The target was a bacterial RNA-binding protein.

Target sequence: MAKRPRLPRPVPVKEVVRGILSPGDQDGLELRQQIRRVWEAVVPAALLSQARLVDLRRQELWVEVSSSPWAQELQFLKPKILAALDRALGPGKVKDLRVRVGKSSA

Starting binder sequence: MSLFERIARAFTQEIIEFLGFDEAEIEFRLEPGGTAIAILRGDGLDVILEFYYDPFGGTLTLIARIKENGKEETFYFYLDLEELLQ

Modelled complex:
Amino acid sequence: MAKRPRLPRPVPVKEVVRGILSPGDQDGLELRQQIRRVWEAVVPAALLSQARLVDLRRQELWVEVSSSPWAQELQFLKPKILAALDRALGPGKVKDLRVRVGKSSA
Amino acid sequence: MSLFERIARAFTQEIIEFLGFDEAEIEFRLEPGGTAIAILRGDGLDVILEFYYDPFGGTLTLIARIKENGKEETFYFYLDLEELLQ
């Protein structure tokens, strides 16, 4: 007779993650948190609700917006956003802001 | 392999070990937008694990659905990765 135990309510989520984080992973998480903070500080609230940060690859920050007019608004702000990121992170961390229009909505 | 994928696979392995799977079919998919799905079948169990990750917000959510003999239980787990950073 086999009896499967129930999944314990407190799966040790924090300890699983802590066990796999490397110093490089921690640096990457911290960088993304800094990017988010600059982004939220510079971008107007109306645009924040229509845009989300998607990825940082090869020093390019990818952002998805809900429509083409919002993409145009973000392109207008791009120099200001990149300048703020350079001031907060130092040069060479984010070289460009890439914008795409998303098809999915919440 | 991205951090998110490593996290999702490690949790999947922990659940496999906890549930005591001897012979399980495992399907793992990494979806666009910070989602991963693991499907486990074997030993009379069907298990679906859904992982949601926001790298810029630093949050991880796991939804585990375990079905056995027509009965399904759902478990929710949440982690703020910012709390792991000093």

All structures and binding effects described here were computed, and none was measured.

## Variant 1: L3→F

The first edit, L3→F, enlarged a leucine in the binder's first helix that lay against target residues L21, D25 and L29. Predicted binding was essentially unchanged, and the starting design remained the baseline. Phenylalanine kept these contacts and also reached target V17. The site apparently had room for a ring, but leucine already covered it adequately.

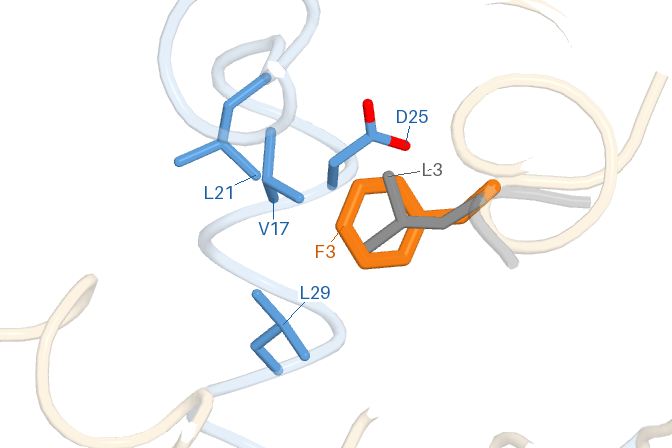
The L3→F edit beside target V17, L21, D25 and L29, with the old side chain in gray, the new one in orange and target residues in blue. Throughout, dashed lines are the polar contacts of just the one model drawn; the description keeps to bonds found in a majority of the models.

## Variant 2: F77→Y

F77→Y added a hydroxyl group to a ring in the binder's fifth strand, where it rested on target V11 and V13. The calculation showed no clear preference, so the edit was dropped. Tyrosine formed a hydrogen bond to the backbone of target L7 and retained V11 but lost V13, while binder L19 gained contact with L7. The gains may simply have offset the lost packing.

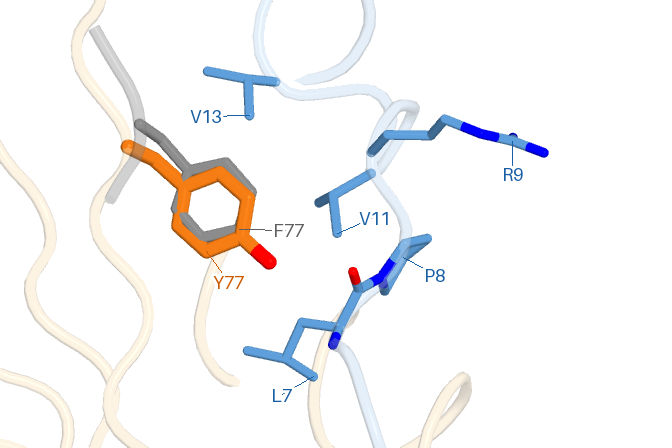
The F77→Y edit with target L7, P8, R9, V11 and V13.

## Variant 3: R6→Q

Binder R6, in the first helix, formed a salt bridge with target D25 and a hydrogen bond to the backbone of target I20. The edit R6→Q made it shorter and neutral. By the model, this variant was far less likely to bind, and it was discarded. No reliable bound arrangement emerged, so its contacts could not be assessed. Glutamine can donate hydrogen bonds but cannot form a salt bridge, which suggested that arginine's charge and reach helped to position the helix.

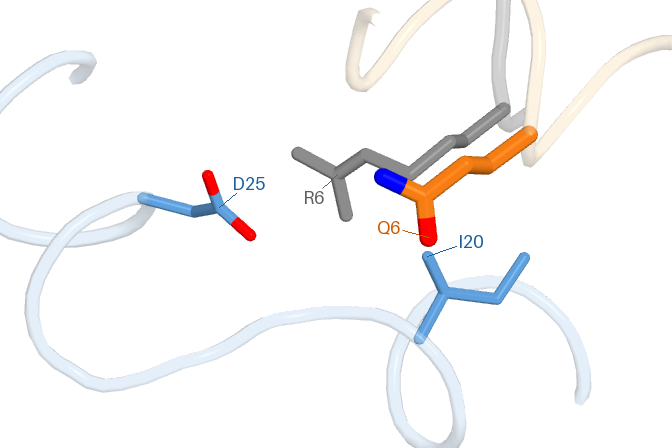
The R6→Q edit with target I20 and D25.

## Variant 4: G33→E

G33→E placed an acidic side chain on a binder loop that had no consistent contact with the target. Predicted binding stayed about level, and the baseline was retained. The glutamate only grazed target R52, and binder E82 lost its salt bridge to target R36. Bringing opposite charges near each other was apparently not enough without a well-formed pair.

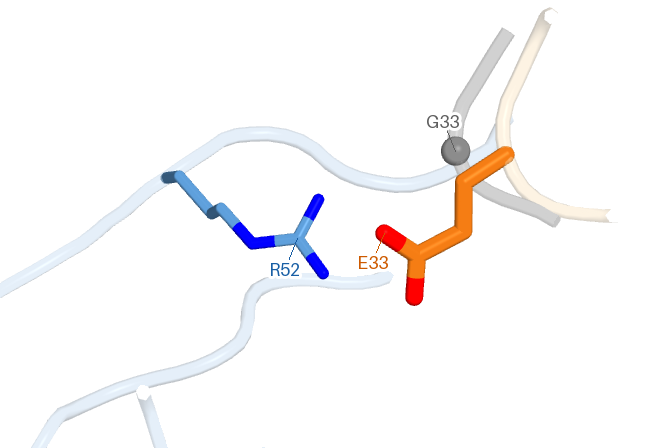
The G33→E edit with target R52.

## Variant 5: L84→F

Near the binder's C terminus, loop residue L84 packed against K14, V17 and L21 on a target helix. L84→F substituted a larger, aromatic side chain. The edit was expected to have little effect on affinity and was not kept. The ring preserved the leucine's contacts and added target R18, while binder R6 lost its hydrogen bond to target I20. Either large hydrophobic residue seemed able to cover this surface.

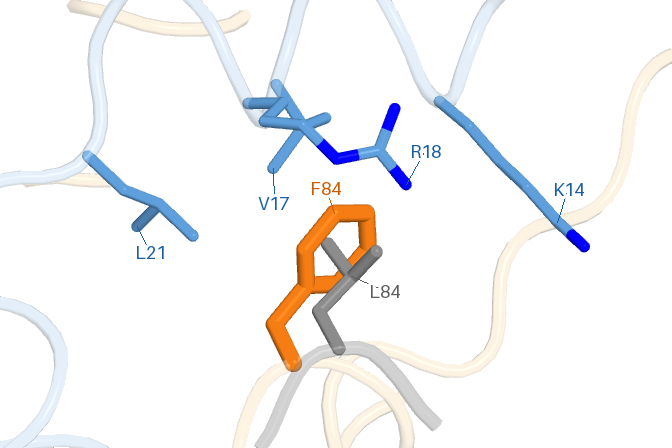
The L84→F edit with target K14, V17, R18 and L21.

## Variant 6: L84→A

L84→A trimmed the same binder leucine, which covered target K14, V17 and L21, to a methyl group. The variant was predicted to bind more weakly and was set aside. Alanine lost that packing and made only a backbone hydrogen bond to target R18. Binder E82 also lost its salt bridge to target R36, and binder L85 drew away from target E30. New hydrogen bonds to target R4 and Q33 did not compensate. Together with the phenylalanine result, this implied that position 84 needed nonpolar bulk, though not one particular shape.

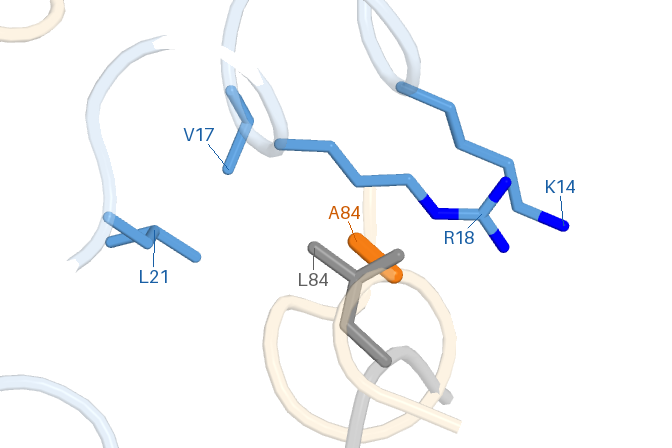
The L84→A edit with target K14, V17, R18 and L21.

## Variant 7: F18→G

F18, in the binder's first helix, contacted P5 and L7 in the target's N-terminal loop. F18→G removed its side chain altogether. The model rated binding about as likely as before, and the baseline stood. Glycine had no lasting contact with the target, so the ring's packing on this probably flexible segment appeared to have contributed little.

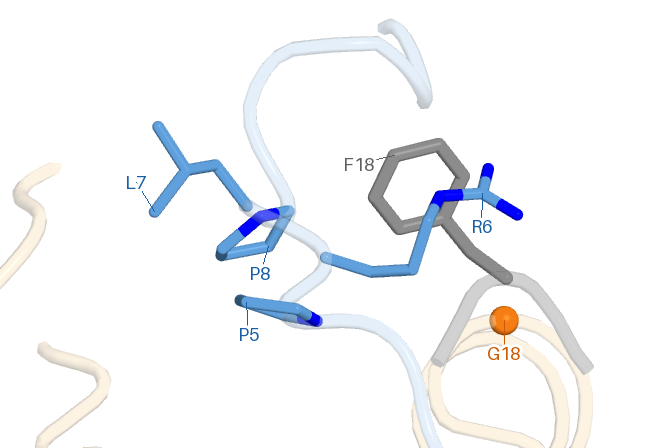
The F18→G edit with target P5, R6, L7 and P8.

## Variant 8: K71→H

K71→H replaced a lysine in the binder's fifth strand that made no persistent target contact. Predicted binding was practically the same, and the edit was not adopted. Histidine did not engage the target either, probably leaving the interface indifferent to the exchange.

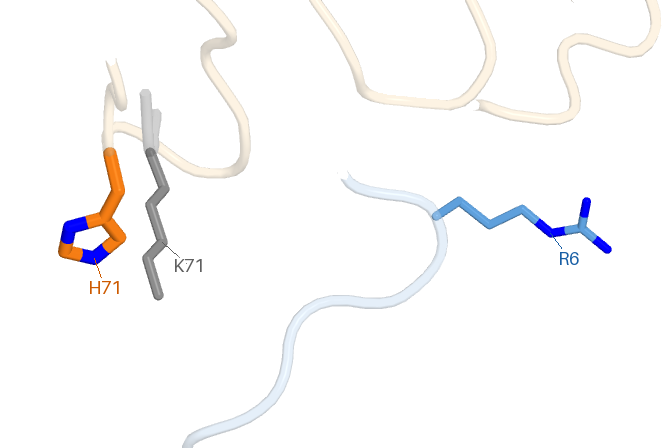
The K71→H edit with target R6.

## Variant 9: L81→M

Binder L81, in the C-terminal loop, touched target V17, and L81→M gave it a longer, more flexible side chain. The calculation neither favored nor disfavored the edit, which was left behind. Methionine reached target L29 as well as V17, and binder L19 gained a backbone hydrogen bond to target R4. As at position 3, extending an existing hydrophobic contact seemed to add little.

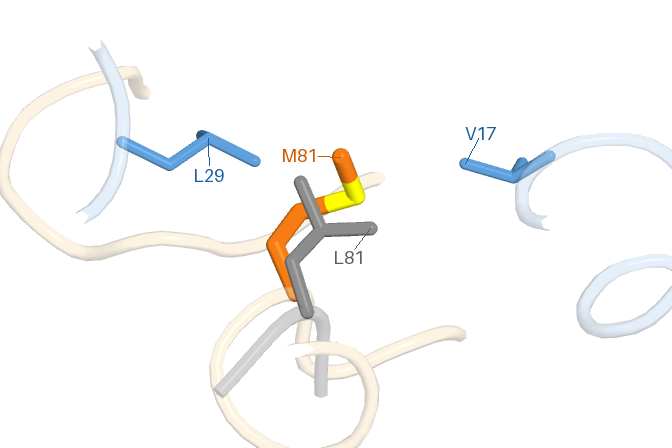
The L81→M edit with target V17 and L29.

## Variant 10: F18→E/F56→M/F75→H

Three binder phenylalanines were replaced in F18→E/F56→M/F75→H. F18 had touched target P5 and L7, and F75, in the fifth strand, had also touched L7. Loop residue F56 had occupied a pocket lined by target R32, I35, L53, V54, D55 and L61, with a backbone hydrogen bond to R36.

The combination was expected to enhance affinity and became the baseline. M56 preserved the pocket contacts and the hydrogen bond, H75 still touched target L7, and E18 had no regular partner. Binder I15 and L19 now packed against L7, and binder E82 gained a hydrogen bond to target Q33. Flexible methionine may have suited the pocket, or the target's N-terminal loop may have settled more comfortably, but the edits' contributions could not be separated.

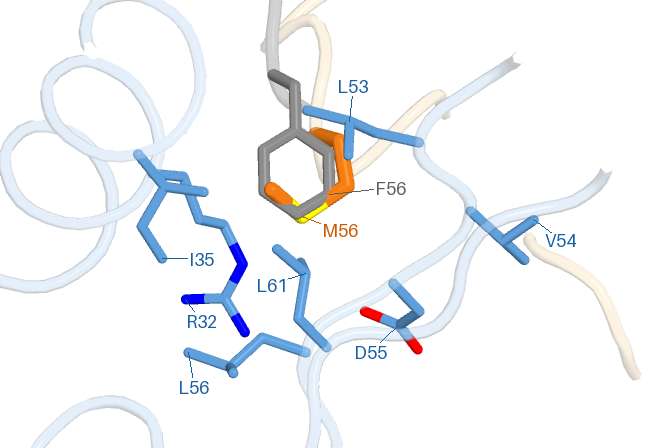
The F56→M edit with target R32, I35, L53, V54, D55, L56 and L61.

## Variant 11: G57→K

Next to M56, binder G57 made only glancing contact with target R36. G57→K put a long, basic side chain at this loop position. Predicted binding was improved, and the edit was carried forward. Lysine also merely brushed R36, and binder E14 lost contact with target V16, so the contacts did not explain the gain. One possibility was that replacing glycine restricted the loop that presented M56 to its pocket.

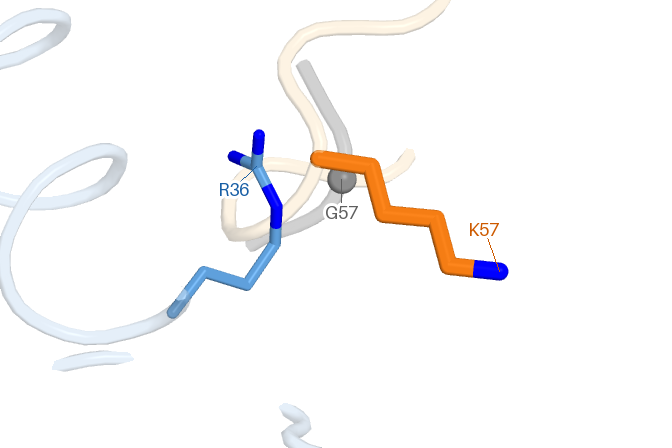
The G57→K edit with target R36.

## Variant 12: L3→F

L3→F was tried again on the updated baseline, in which binder L3 touched target L21 and D25. Once more, predicted binding hardly moved, and leucine was retained. The ring added contact with target L29, reinforcing the impression that extra bulk here was tolerated but unnecessary.

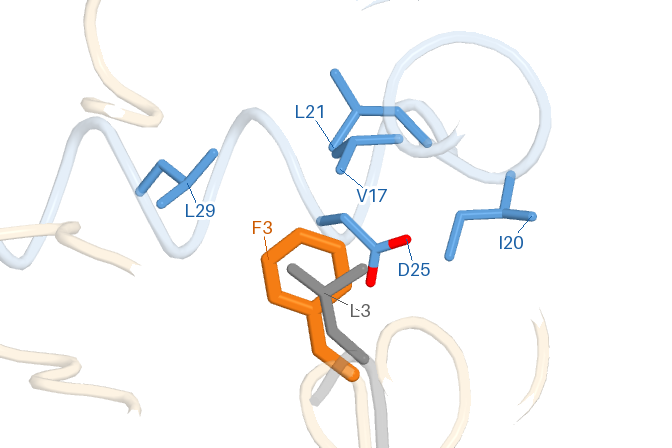
The L3→F edit with target V17, I20, L21, D25 and L29.

## Variant 13: R6→N/E73→D/H75→I

R6→N/E73→D/H75→I altered the binder's first helix and fifth strand. Binder R6 had bonded to target D25 and the I20 backbone, while E73 and H75 had packed against target R6 and L7, respectively. The calculation disfavored the variant, and none of its edits was kept.

N6 lost both polar interactions and scarcely reached target I20. D73 lost contact with the target, I75 stayed on L7, and binder E14 regained target V16. Given the R6→Q result, removing the arginine was the likeliest cause, although the other edits could have contributed.

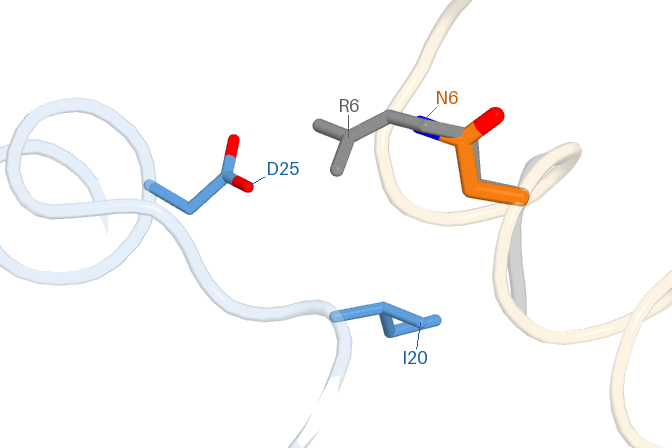
The R6→N edit with target I20 and D25.

## Variant 14: F11→L/K67→R/E73→G

In F11→L/K67→R/E73→G, the first edit shrank a binder helix residue that covered target V11, V13, V16 and V17. K67, in the fourth strand, had no stable target contact, and E73 had lain against target R6. This variant was predicted to bind more tightly and replaced the baseline.

L11 retained target V13 and V16, while R67 lightly touched target P5, and G73 both R4 and P5. Binder A10, E14 and L84 gained packing on target I20, V16 and R18, respectively, although binder E83 lost its salt bridge to target K14. The smaller leucine may have let the helix sit closer, but no variant tested that edit alone.

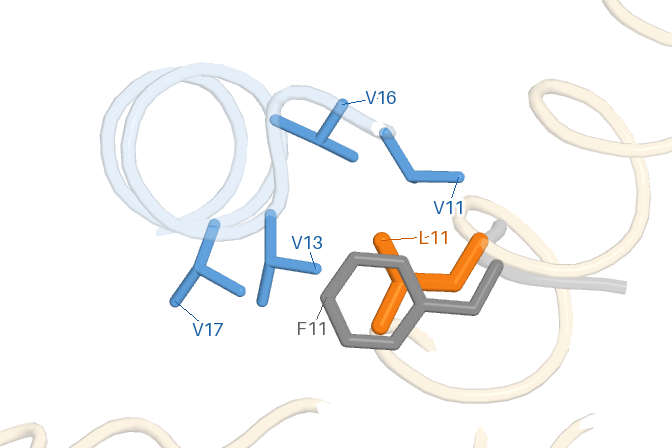
The F11→L edit with target V11, V13, V16 and V17.

## Variant 15: P55→S/M56→Q/L85→A

P55→S/M56→Q/L85→A changed the binder's pocket-facing loop and its C terminus. P55 had rested on target D55, M56 had filled the pocket around target I35, L53 and L61, and L85 had lain along target Q26, L29 and E30. The edits were expected to reduce affinity sharply and were rejected.

Q56 formed hydrogen bonds to target R36 and the L53 backbone but lost the pocket packing. S55 only skimmed R36, and A85 lost target Q26. Binder L81 and E82 also lost their packing on target V17 and hydrogen bond to Q33, respectively. Since both phenylalanine and methionine had filled the pocket, a polar amide was probably a poor match for its nonpolar lining. Losing the rigid proline and the bulk of L85 may have added to the cost.

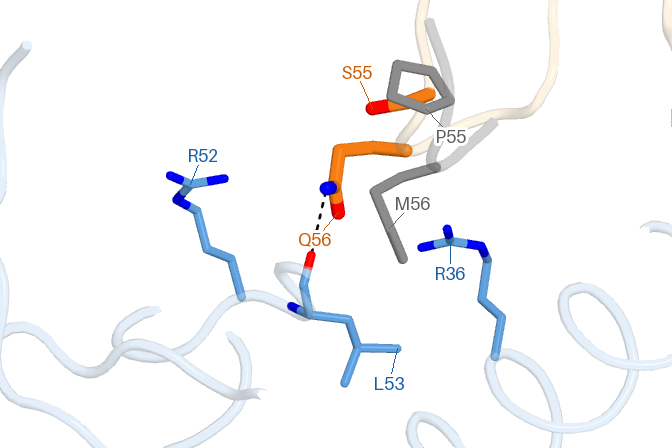
The M56→Q and P55→S edits with target R36, R52 and L53, the old binder superimposed on the new pose.

## Variant 16: G58→N

G58, at the start of the binder's fourth strand, made marginal contact with target L29. G58→N supplied a short polar side chain. By the model, the variant was more likely to bind, and the edit was retained. Asparagine packed against target L29 and formed a hydrogen bond to its backbone. Binder P55 gained a backbone hydrogen bond to target R32 and binder E83 recovered its salt bridge to K14, while binder L81 lost target V17. The amide probably helped to secure the loop beside the pocket.

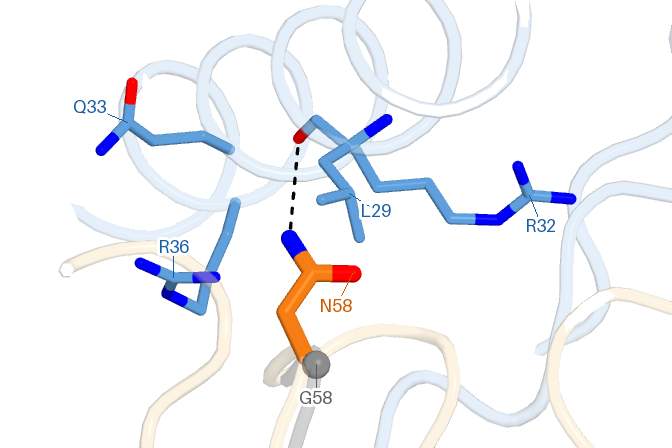
The G58→N edit with target L29, R32, Q33 and R36.

## The final design

Variant 16 was the best design overall, carrying F11→L/F18→E/F56→M/G57→K/G58→N/K67→R/E73→G/F75→H. It was predicted to bind far more tightly than the starting design, and its interface was modelled with confidence.

Final binder sequence: MSLFERIARALTQEIIEELGFDEAEIEFRLEPGGTAIAILRGDGLDVILEFYYDPMKNTLTLIARIRENGKEGTHYFYLDLEELLQ

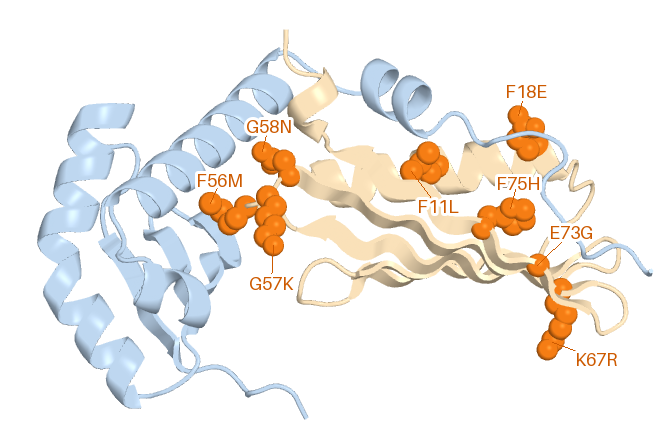
The final complex, with the target in pale blue, the binder in pale orange and side chains that differ from the start as orange spheres.

## What the predictions favored

The predictions favored a hydrophobic anchor at binder position 56, methionine or phenylalanine, in the pocket around target I35, L53, V54 and L61. Beside it, they preferred lysine at 57 and asparagine at 58 over glycine. They also favored arginine at binder position 6, paired with target D25, and a large nonpolar residue at 84 against target K14, V17 and L21.

Binder L3, I7, A10, L11, F77, L79 and L85 supplied further nonpolar cover across target V13, V16, V17, I20, L21 and L29. In the final model, binder E18, E82 and E83 paired with target R9, R36 and K14, respectively, although the value of these salt bridges was not isolated.

The edits to avoid, by the calculation, were neutral amides at position 6, alanine at 84 and, less certainly, a polar residue at 56. Larger side chains at 3, 81 and 84 added contacts without improving predicted binding.